Mutating a nanobody against Desulfobotulus UPF0102 protein LZ24_01359

The target, UPF0102 protein LZ24_01359: MSGLFSRIKGLAAERAACDFLKGAGFCILEKNFRSRFGEIDIVAREGDTLVFVEVKARSSSGYGSAFEAVDRRKQQKILRTALFYISRNLLDDPYLRFDVISVNANGQCFHIPDAFGPEE

The starting nanobody, numbered sequentially along its chain: QVKLEESGGGLVQAGGSLRLSCAASGRFSSINTVGWFRQTPGKERELVAAIRIASGRTHYADSVKGRFTISRDNAKSTVYLQMNSLKPEDTAVYYCAANLRSENKGYWGPGTQVTVSS

Here is the predicted structure of the unmutated complex.
């Protein structure tokens, strides 16, 4: 697959994840938040909880590896970027959560709440 | 490697209760999060509840809040879903799934049928 096809799949997956989260009652705060440490695909809120979401686009339509972990190096970049977001927006000790949404080739979303975090 | 196996499904009347079990064999201590998902024919699997194994922090879909309770027993390497006040709409195949802290791989059980009659 060329980089163009990968980029198109990534854009479609992020759109699907945002639509999924809105339908599940989340408030989308930001998309594609970037810092010098990394980036976060979606910043959202569920009730009082600030939720940082990693979106994983899959080539297959099956359920095989839909419930996959984010590798540890990527987790650390997300954690540092989340702390930057909190500091920049002057948030005072918010409840935090790090979620994963896996999106298959058919646009189906598999939401893994609390998929990783600092106590690891 | 982790293997997941659900049990406790069956037929129950509306208003009744069932308790599902998800038994994990292998490296239970490596599991970060266990989720229960459900699927009806022709529809997508949807999240029902999830629990973070280390902290015990729980998450629920709005449609089951107040009726379902997810819990863990780390000594038995088992996650439970207590389903109370069951409705016909809860009829589905229920799957448990787990992700690991240290591997880029997730695991699914084969599923257990829950049928709620009116």
């Amino acid at each position: 697959m060329s980089g163009l096809f990968s980029r198109i799949k990534g854009l479609a997956a992020e759109r699907a994840a945002c639509d999924f989260l809105k339908g599940a009652g989340f408030c989308i705060l930001e998309k594609n938040f970037r810092s010098r440490f990394g980036e976060i695909d979606i910043v959202a809120r569920e009730g009082d909880t600030l939720v940082f979401v990693e979106v994983k686009a899959r080539s297959s339509s099956g359920y095989g590896s839909a419930f996959e972990a984010v590798d540890r190096r990527k987790q650390q970049k997300i954690l540092r970027t989340a702390l930057f977001y909190i500091s920049r927006n002057l948030l005072d000790d918010p409840y935090l959560r790090f979620d994963v949404i896996s999106v298959n080739a058919n646009g189906q979303c598999f939401h893994i709440p609390d998929a990783f975090g600092p106590e690891e | 490697q982790v293997k997941l196996e659900e049990s406790g499904g069956g037929l129950v009347q509306a208003g009744g209760s069932l308790r599902l079990s998800c038994a994990a064999s292998g490296r239970f201590s490596s599991i970060n999060t266990v989720g229960w998902f459900r699927q009806t024919p022709g529809k997508e699997r949807e999240l029902v509840a999830a629990i973070r194994i280390a902290s015990g922090r729980t998450h629920y879909a709005d449609s089951v809040k107040g009726r379902f309770t997810i819990s863990r027993d780390n000594a038995k390497s088992t996650v439970y879903l207590q389903m109370n006040s069951l409705k016909p709409e809860d009829t589905a195949v229920y799957y448990c799934a787990a992700n690991l802290r240290s591997e880029n791989k997730g695991y699914w059980g084969p599923g257990t049928q829950v049928t709620v009659s009116s």

All structures and outcomes here are computed predictions, and none comes from a lab measurement.

1. The first trial is T33G/R101N. The binder's Thr33, in CDR1, hydrogen bonds to the backbone of target Asp114, while Arg101, in CDR3, rests against target Glu120. Introducing the pair is predicted to lower binding sharply, so the starting design remains the current lead. The variant has no reliable bound arrangement, and either mutation could be responsible.

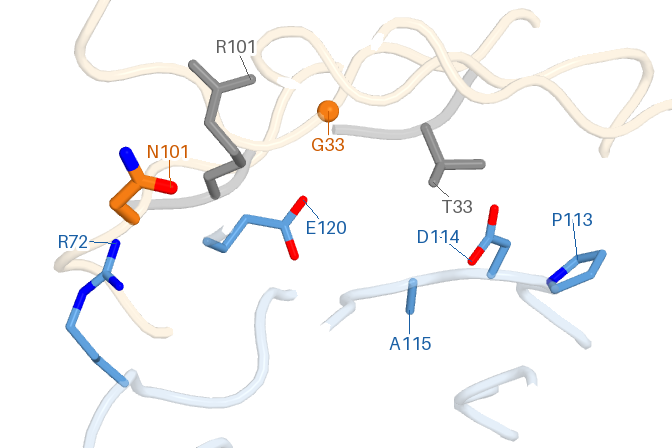
T33G/R101N near target Arg72, Asp114 and Glu120, with old side chains in gray, new ones in orange and target residues in blue. Here and below, any dashes link polar atoms that lie close in one sampled model; only those that persist from model to model count as bonds in the text.

2. T33L/H59K replaces the same threonine along with CDR2's His59, which lies against target Arg97, Pro113 and Asp114 and hydrogen bonds to that aspartate. Here's the takeaway: predicted binding deteriorates badly, and both mutations are dropped. No convincing complex forms in the model. Leucine lacks the hydroxyl and lysine lacks the ring, so each plausibly removes something useful.

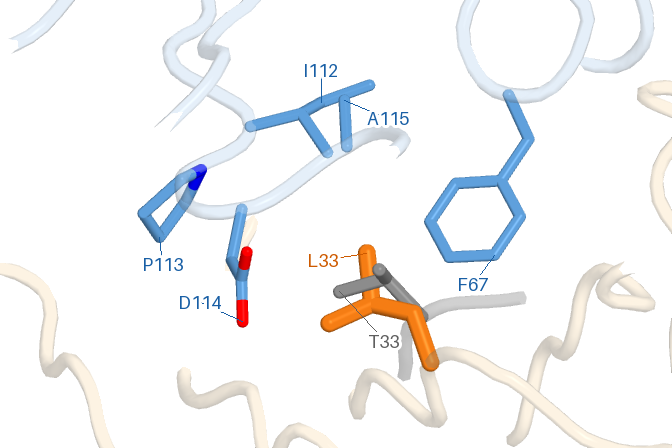
T33L beside target Phe67 and Ile112 through Ala115.

3. H59Y/G106F puts aromatic rings in place of His59, a partner of target Asp114, and CDR3's Gly106, which grazes target Gly64, Phe67 and Glu68. If these mutations were made, binding would be expected to suffer severely, so neither is kept. The binder's placement becomes uncertain. Extra bulk may be the trouble, but the pair can't tell us at which site.

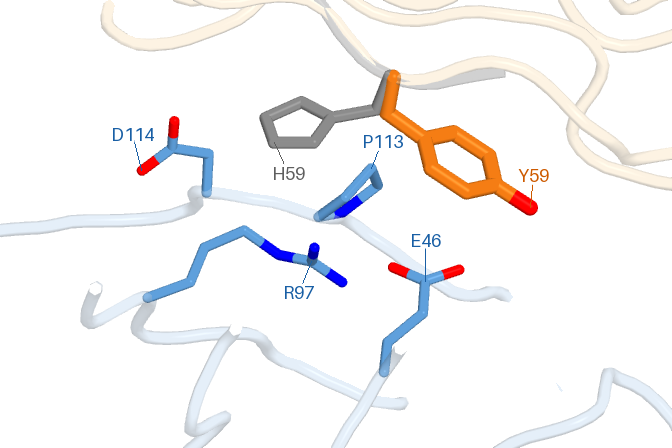
H59Y laid onto the earlier design's pose, near target Arg97, Pro113 and Asp114.

4. G106D changes only that glycine, next to target Phe67 and Glu68. When you put it into the binder, predicted affinity falls steeply, and the current lead stands. There is no dependable pose to inspect. The site may have little room for a side chain, and a negative charge near target Glu68 could add to the cost.

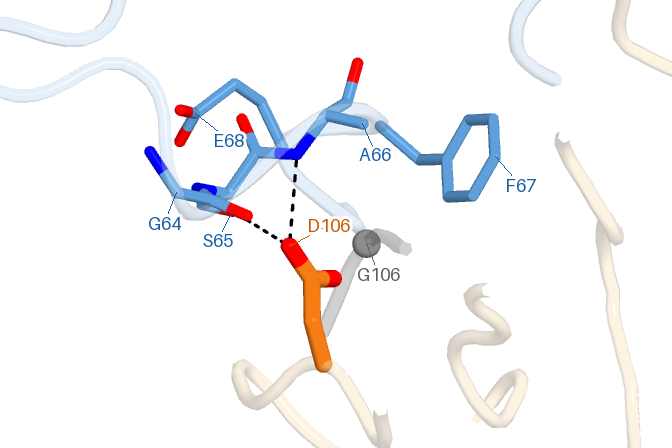
G106D alongside target Gly64 through Glu68.

5. G35P replaces a CDR1 glycine that just brushes target Phe67. Introducing it is predicted to raise binding greatly, and this variant becomes the current lead. Pro35 itself only skims target Ile112. Elsewhere, binder Asn104 gains a backbone-to-backbone hydrogen bond with target Ala69, while binder Phe37, Gln39 and Arg52 lose interactions with target Phe67, Tyr63 and Glu120, respectively. Proline restricts the backbone, so the benefit may be indirect, perhaps from seating CDR3 better.

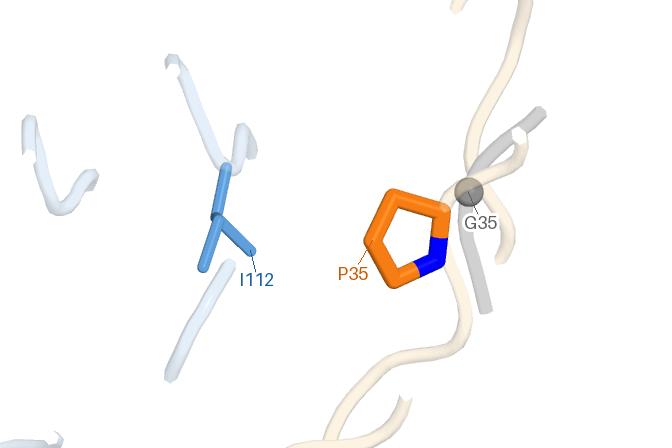
G35P next to target Ile112.

6. T33Y puts a large ring where threonine hydrogen bonds to the backbone of target Asp114. The takeaway is that modelled binding deteriorates drastically, so Thr33 stays. No trustworthy pose emerges. Tyrosine also has a hydroxyl, but holds it much farther out, which suggests that size and geometry matter here.

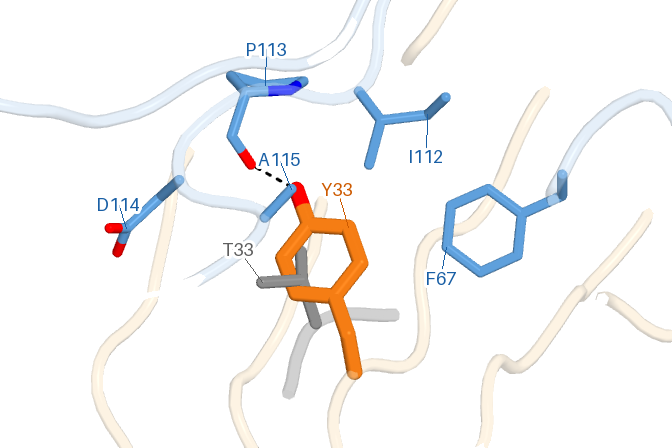
T33Y with target Phe67, Pro113 and Asp114.

7. K105R exchanges positive side chains at a CDR3 position in light contact with target Ala66, Phe67 and Ala69. If it were made, predicted binding would be essentially untouched, and it isn't carried forward. Arginine adds a faint contact with target Glu68, while binder Arg52 loses a hydrogen bond to the backbone of target Phe116. Neither side chain at 105 seems to engage the target much.

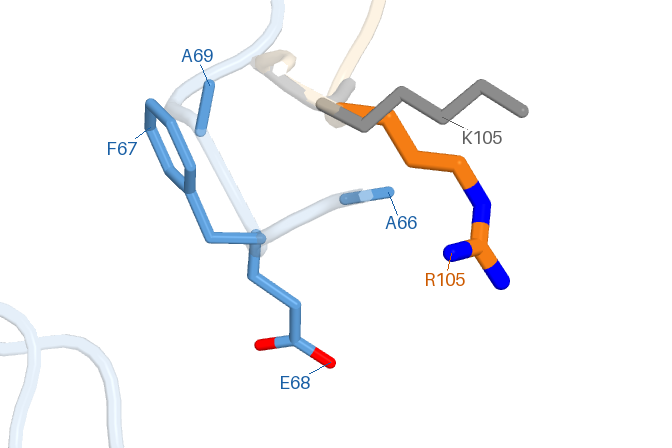
K105R beside target Ala66 through Ala69.

8. A54Q/R101K alters CDR2's Ala54, which grazes target Glu120, and Arg101, which now leans on target Glu119 and forms a salt bridge with it. When you put both in, computed affinity rises, and they join the current lead. Gln54 has no consistent partner, while the backbone of Lys101 hydrogen bonds to target Gln75. Binder Phe37, Asn99 and Lys105 gain packing against target His111, Ile112 and Ala66, respectively, though binder Arg52 loses its bond to the target's Phe116 backbone. The interface may be settling more closely, but neither mutation can take the credit alone.

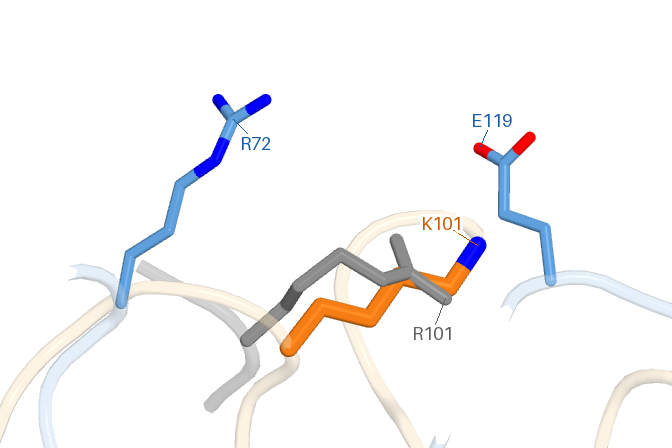
R101K with target Arg72 and Glu119.

9. N32S shortens a CDR1 residue that hydrogen bonds to the backbone of target Ala115. Introducing it is expected to raise binding, and it is carried forward. Serine keeps that bond, binder Arg52 gains packing against target Phe116, and binder Lys105 loses its packing against target Ala66. A smaller polar group may make the same bond while letting its neighbors fit better.

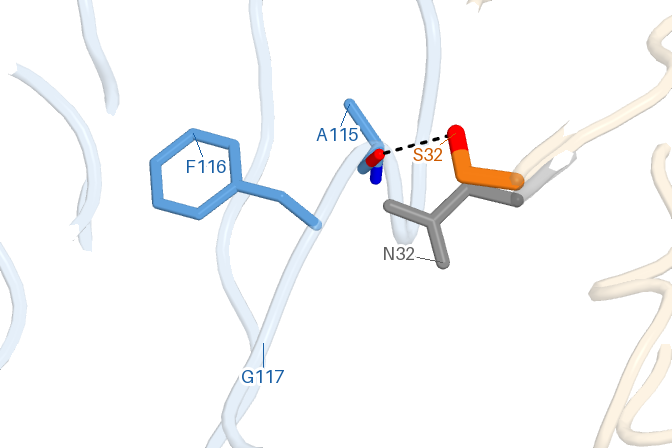
N32S near target Ala115, Phe116 and Gly117.

10. R52I replaces the CDR2 arginine that lies against target Asp114 and Phe116 and forms a salt bridge with the aspartate. Here's the takeaway: predicted binding deteriorates severely, so arginine stays. The model can't place this variant with confidence. Isoleucine is short, branched and neutral, and probably supplies neither the reach nor the charge this site favors.

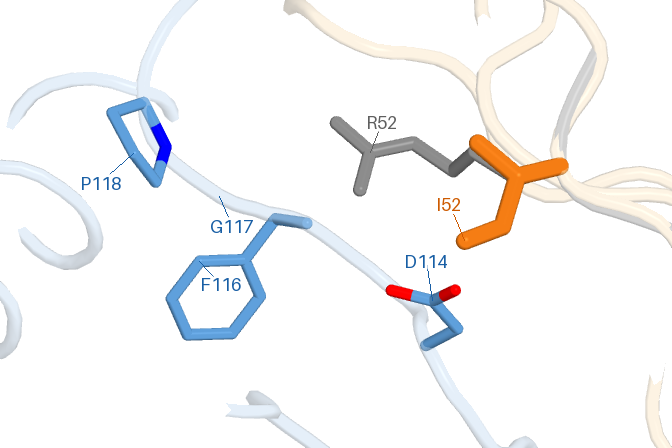
R52I laid onto the earlier design's pose, near target Asp114 and Phe116.

11. R57K changes the other CDR2 arginine that forms a salt bridge with target Asp114. If it were made, binding would be expected to stay about the same, and the current lead is unchanged. Lysine only just reaches the aspartate, while binder Ser102 gains contact with target Arg72. This bridge may be dispensable, or the new contact may offset its loss.

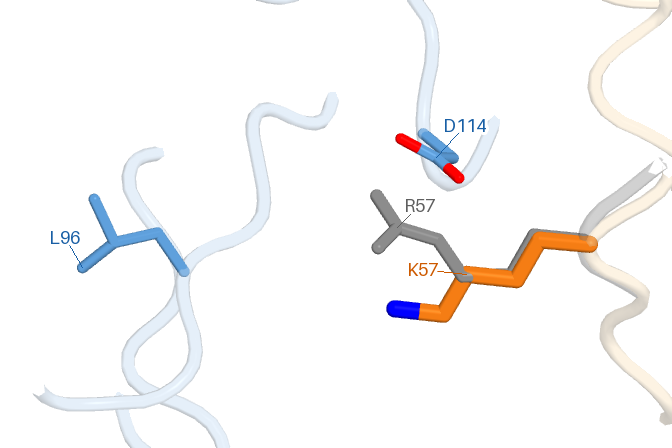
R57K with target Leu96 and Asp114.

12. A50K/R52H changes two CDR2 residues: Ala50, which sits against target Pro113, and Arg52, the partner of target Asp114 and Phe116. When you put them in, predicted affinity plunges, and both are discarded. No reliable complex results. Lysine might crowd the proline, and the shorter, mostly neutral histidine is unlikely to keep the salt bridge, but their effects can't be separated.

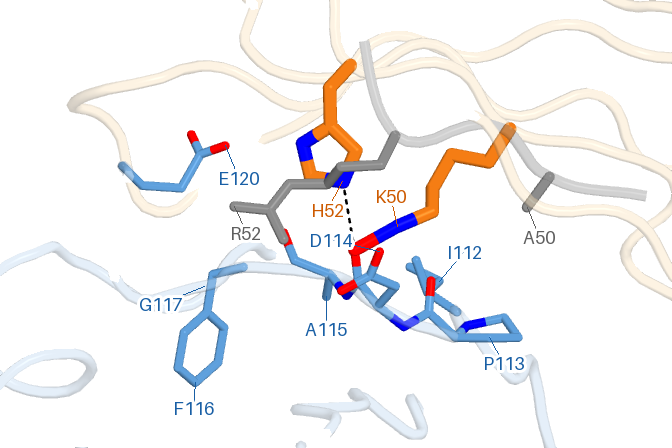
A50K/R52H near target Pro113, Asp114 and Phe116.

13. G106V returns to the CDR3 glycine, whose backbone now hydrogen bonds to that of target Phe67. Introducing valine is predicted to lower binding greatly, so glycine stays. Val106 presses against Phe67, but the backbone bond disappears, as does the one between binder Ser102 and target Arg72. Binder Ala97 and Trp108 lose packing with target Phe67 and Tyr63, although binder Arg45 and Asn104 gain it with target Phe110 and Ala69. Together with G106D, this suggests that a side chain here obstructs close backbone pairing.

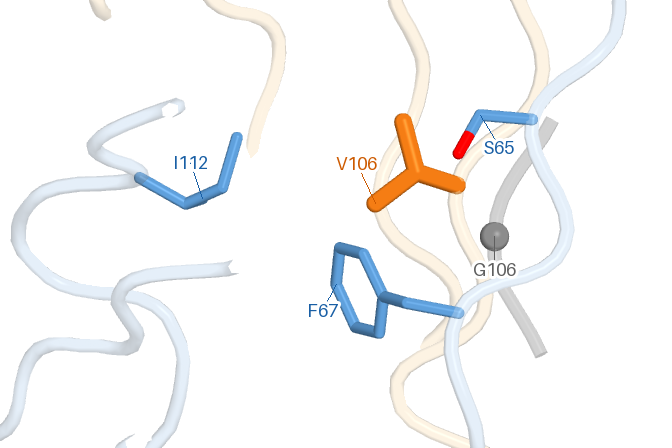
G106V among target Ser65, Phe67 and Ile112.

14. T33R puts a long, charged side chain in place of the threonine bonded to the target's Asp114 backbone. The takeaway is that computed binding deteriorates sharply, and the mutation is dropped. Arg33 hydrogen bonds to the backbones of target Pro113 and Asp114 and rests on Ala115, while binder Phe37 picks up target Ile112. However, binder Ser32 loses its bond to target Ala115, and binder Glu44 and Ala50 lose packing with target Gln108 and Pro113. Arginine seems to make its contacts by displacing others.

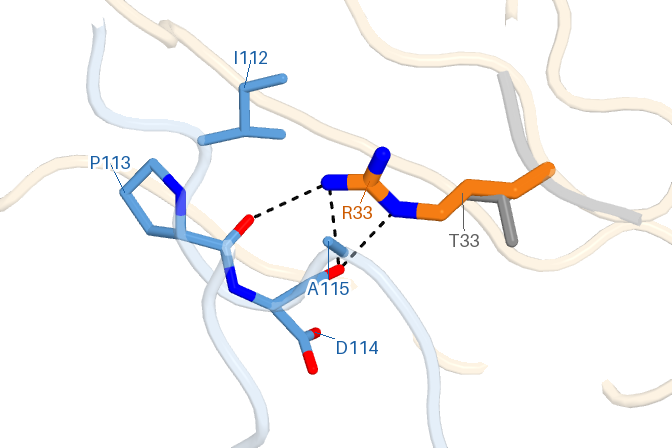
T33R with the old binder laid onto the new pose, beside target Ile112 through Ala115.

15. E103Q removes the charge from a CDR3 residue that skims target Ala69, Val70 and Asp71. If it were made, modelled binding would hardly change, so Glu103 remains. Glutamine makes the same light contacts, suggesting that this charge matters little despite the nearby aspartate.

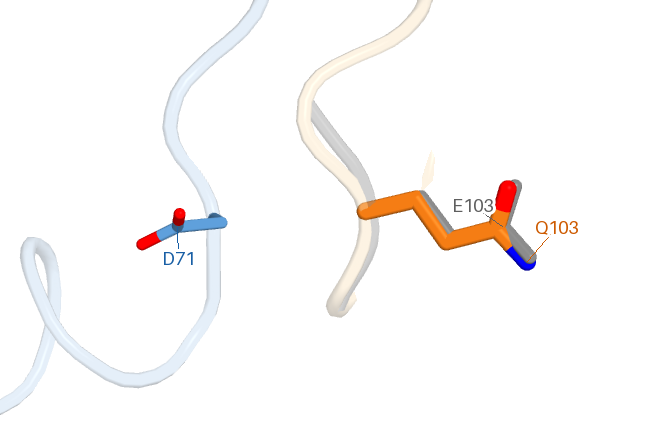
E103Q next to target Asp71.

16. T33S trims the methyl group from the threonine that bonds to the target's Asp114 backbone. When you put it in, predicted affinity falls, though less than with the other Thr33 variants, and it isn't kept. Serine only brushes target Ile112, Asp114 and Ala115, without the hydrogen bond, and binder Asn99 loses its packing against target Ile112. Threonine's methyl probably helps aim the hydroxyl while keeping the residue compact.

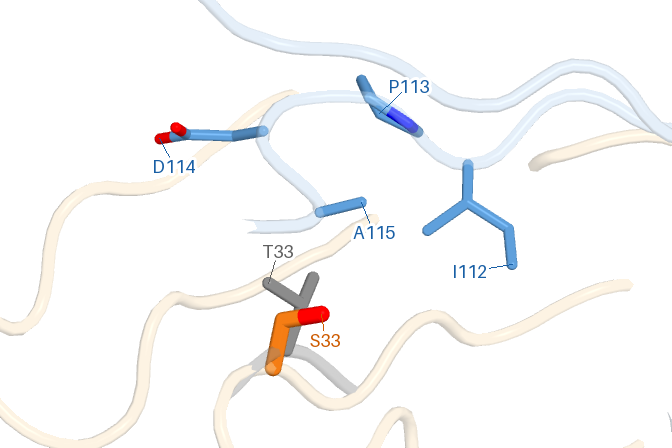
T33S beside target Ile112 through Ala115.

The best design is N32S/G35P/A54Q/R101K, which has a confidently modelled interface and is predicted to bind far better than the start: QVKLEESGGGLVQAGGSLRLSCAASGRFSSISTVPWFRQTPGKERELVAAIRIQSGRTHYADSVKGRFTISRDNAKSTVYLQMNSLKPEDTAVYYCAANLKSENKGYWGPGTQVTVSS

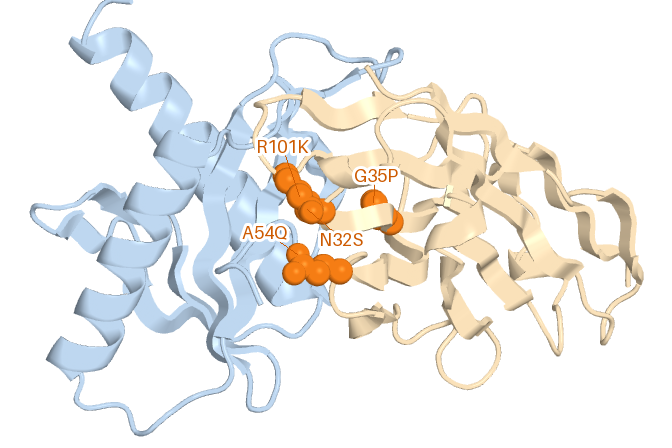
The final complex, with the target in pale blue, the binder in pale orange and the side chains changed by N32S/G35P/A54Q/R101K as orange spheres.

So what does this target want? The predictions favor a binder that holds two stretches of it. Along target Ile112 to Phe116, they favor compact polar side chains that bond to the backbone: serine at binder position 32 and specifically threonine at 33. Target Asp114 is met by binder Arg52, whose length and positive charge both appear useful, and by position 57, which accepts arginine or lysine. The binder's small Ala50 and the ring of His59 cover target Pro113 and look worth keeping, although each is changed only in double mutants.

Along target Tyr63 to Gln75, the predictions favor backbone pairing through binder Ser102, Asn104, Gly106 and Trp108, with aromatic packing from Tyr107 and Trp108. Proline at binder position 35 is strongly favored despite making little contact, Gln54 and Lys101 are supported only as a pair, and positions 103 and 105 tolerate conservative swaps. To preserve predicted binding, avoid adding a side chain at 106, resizing Thr33 or giving up the arginine at 52.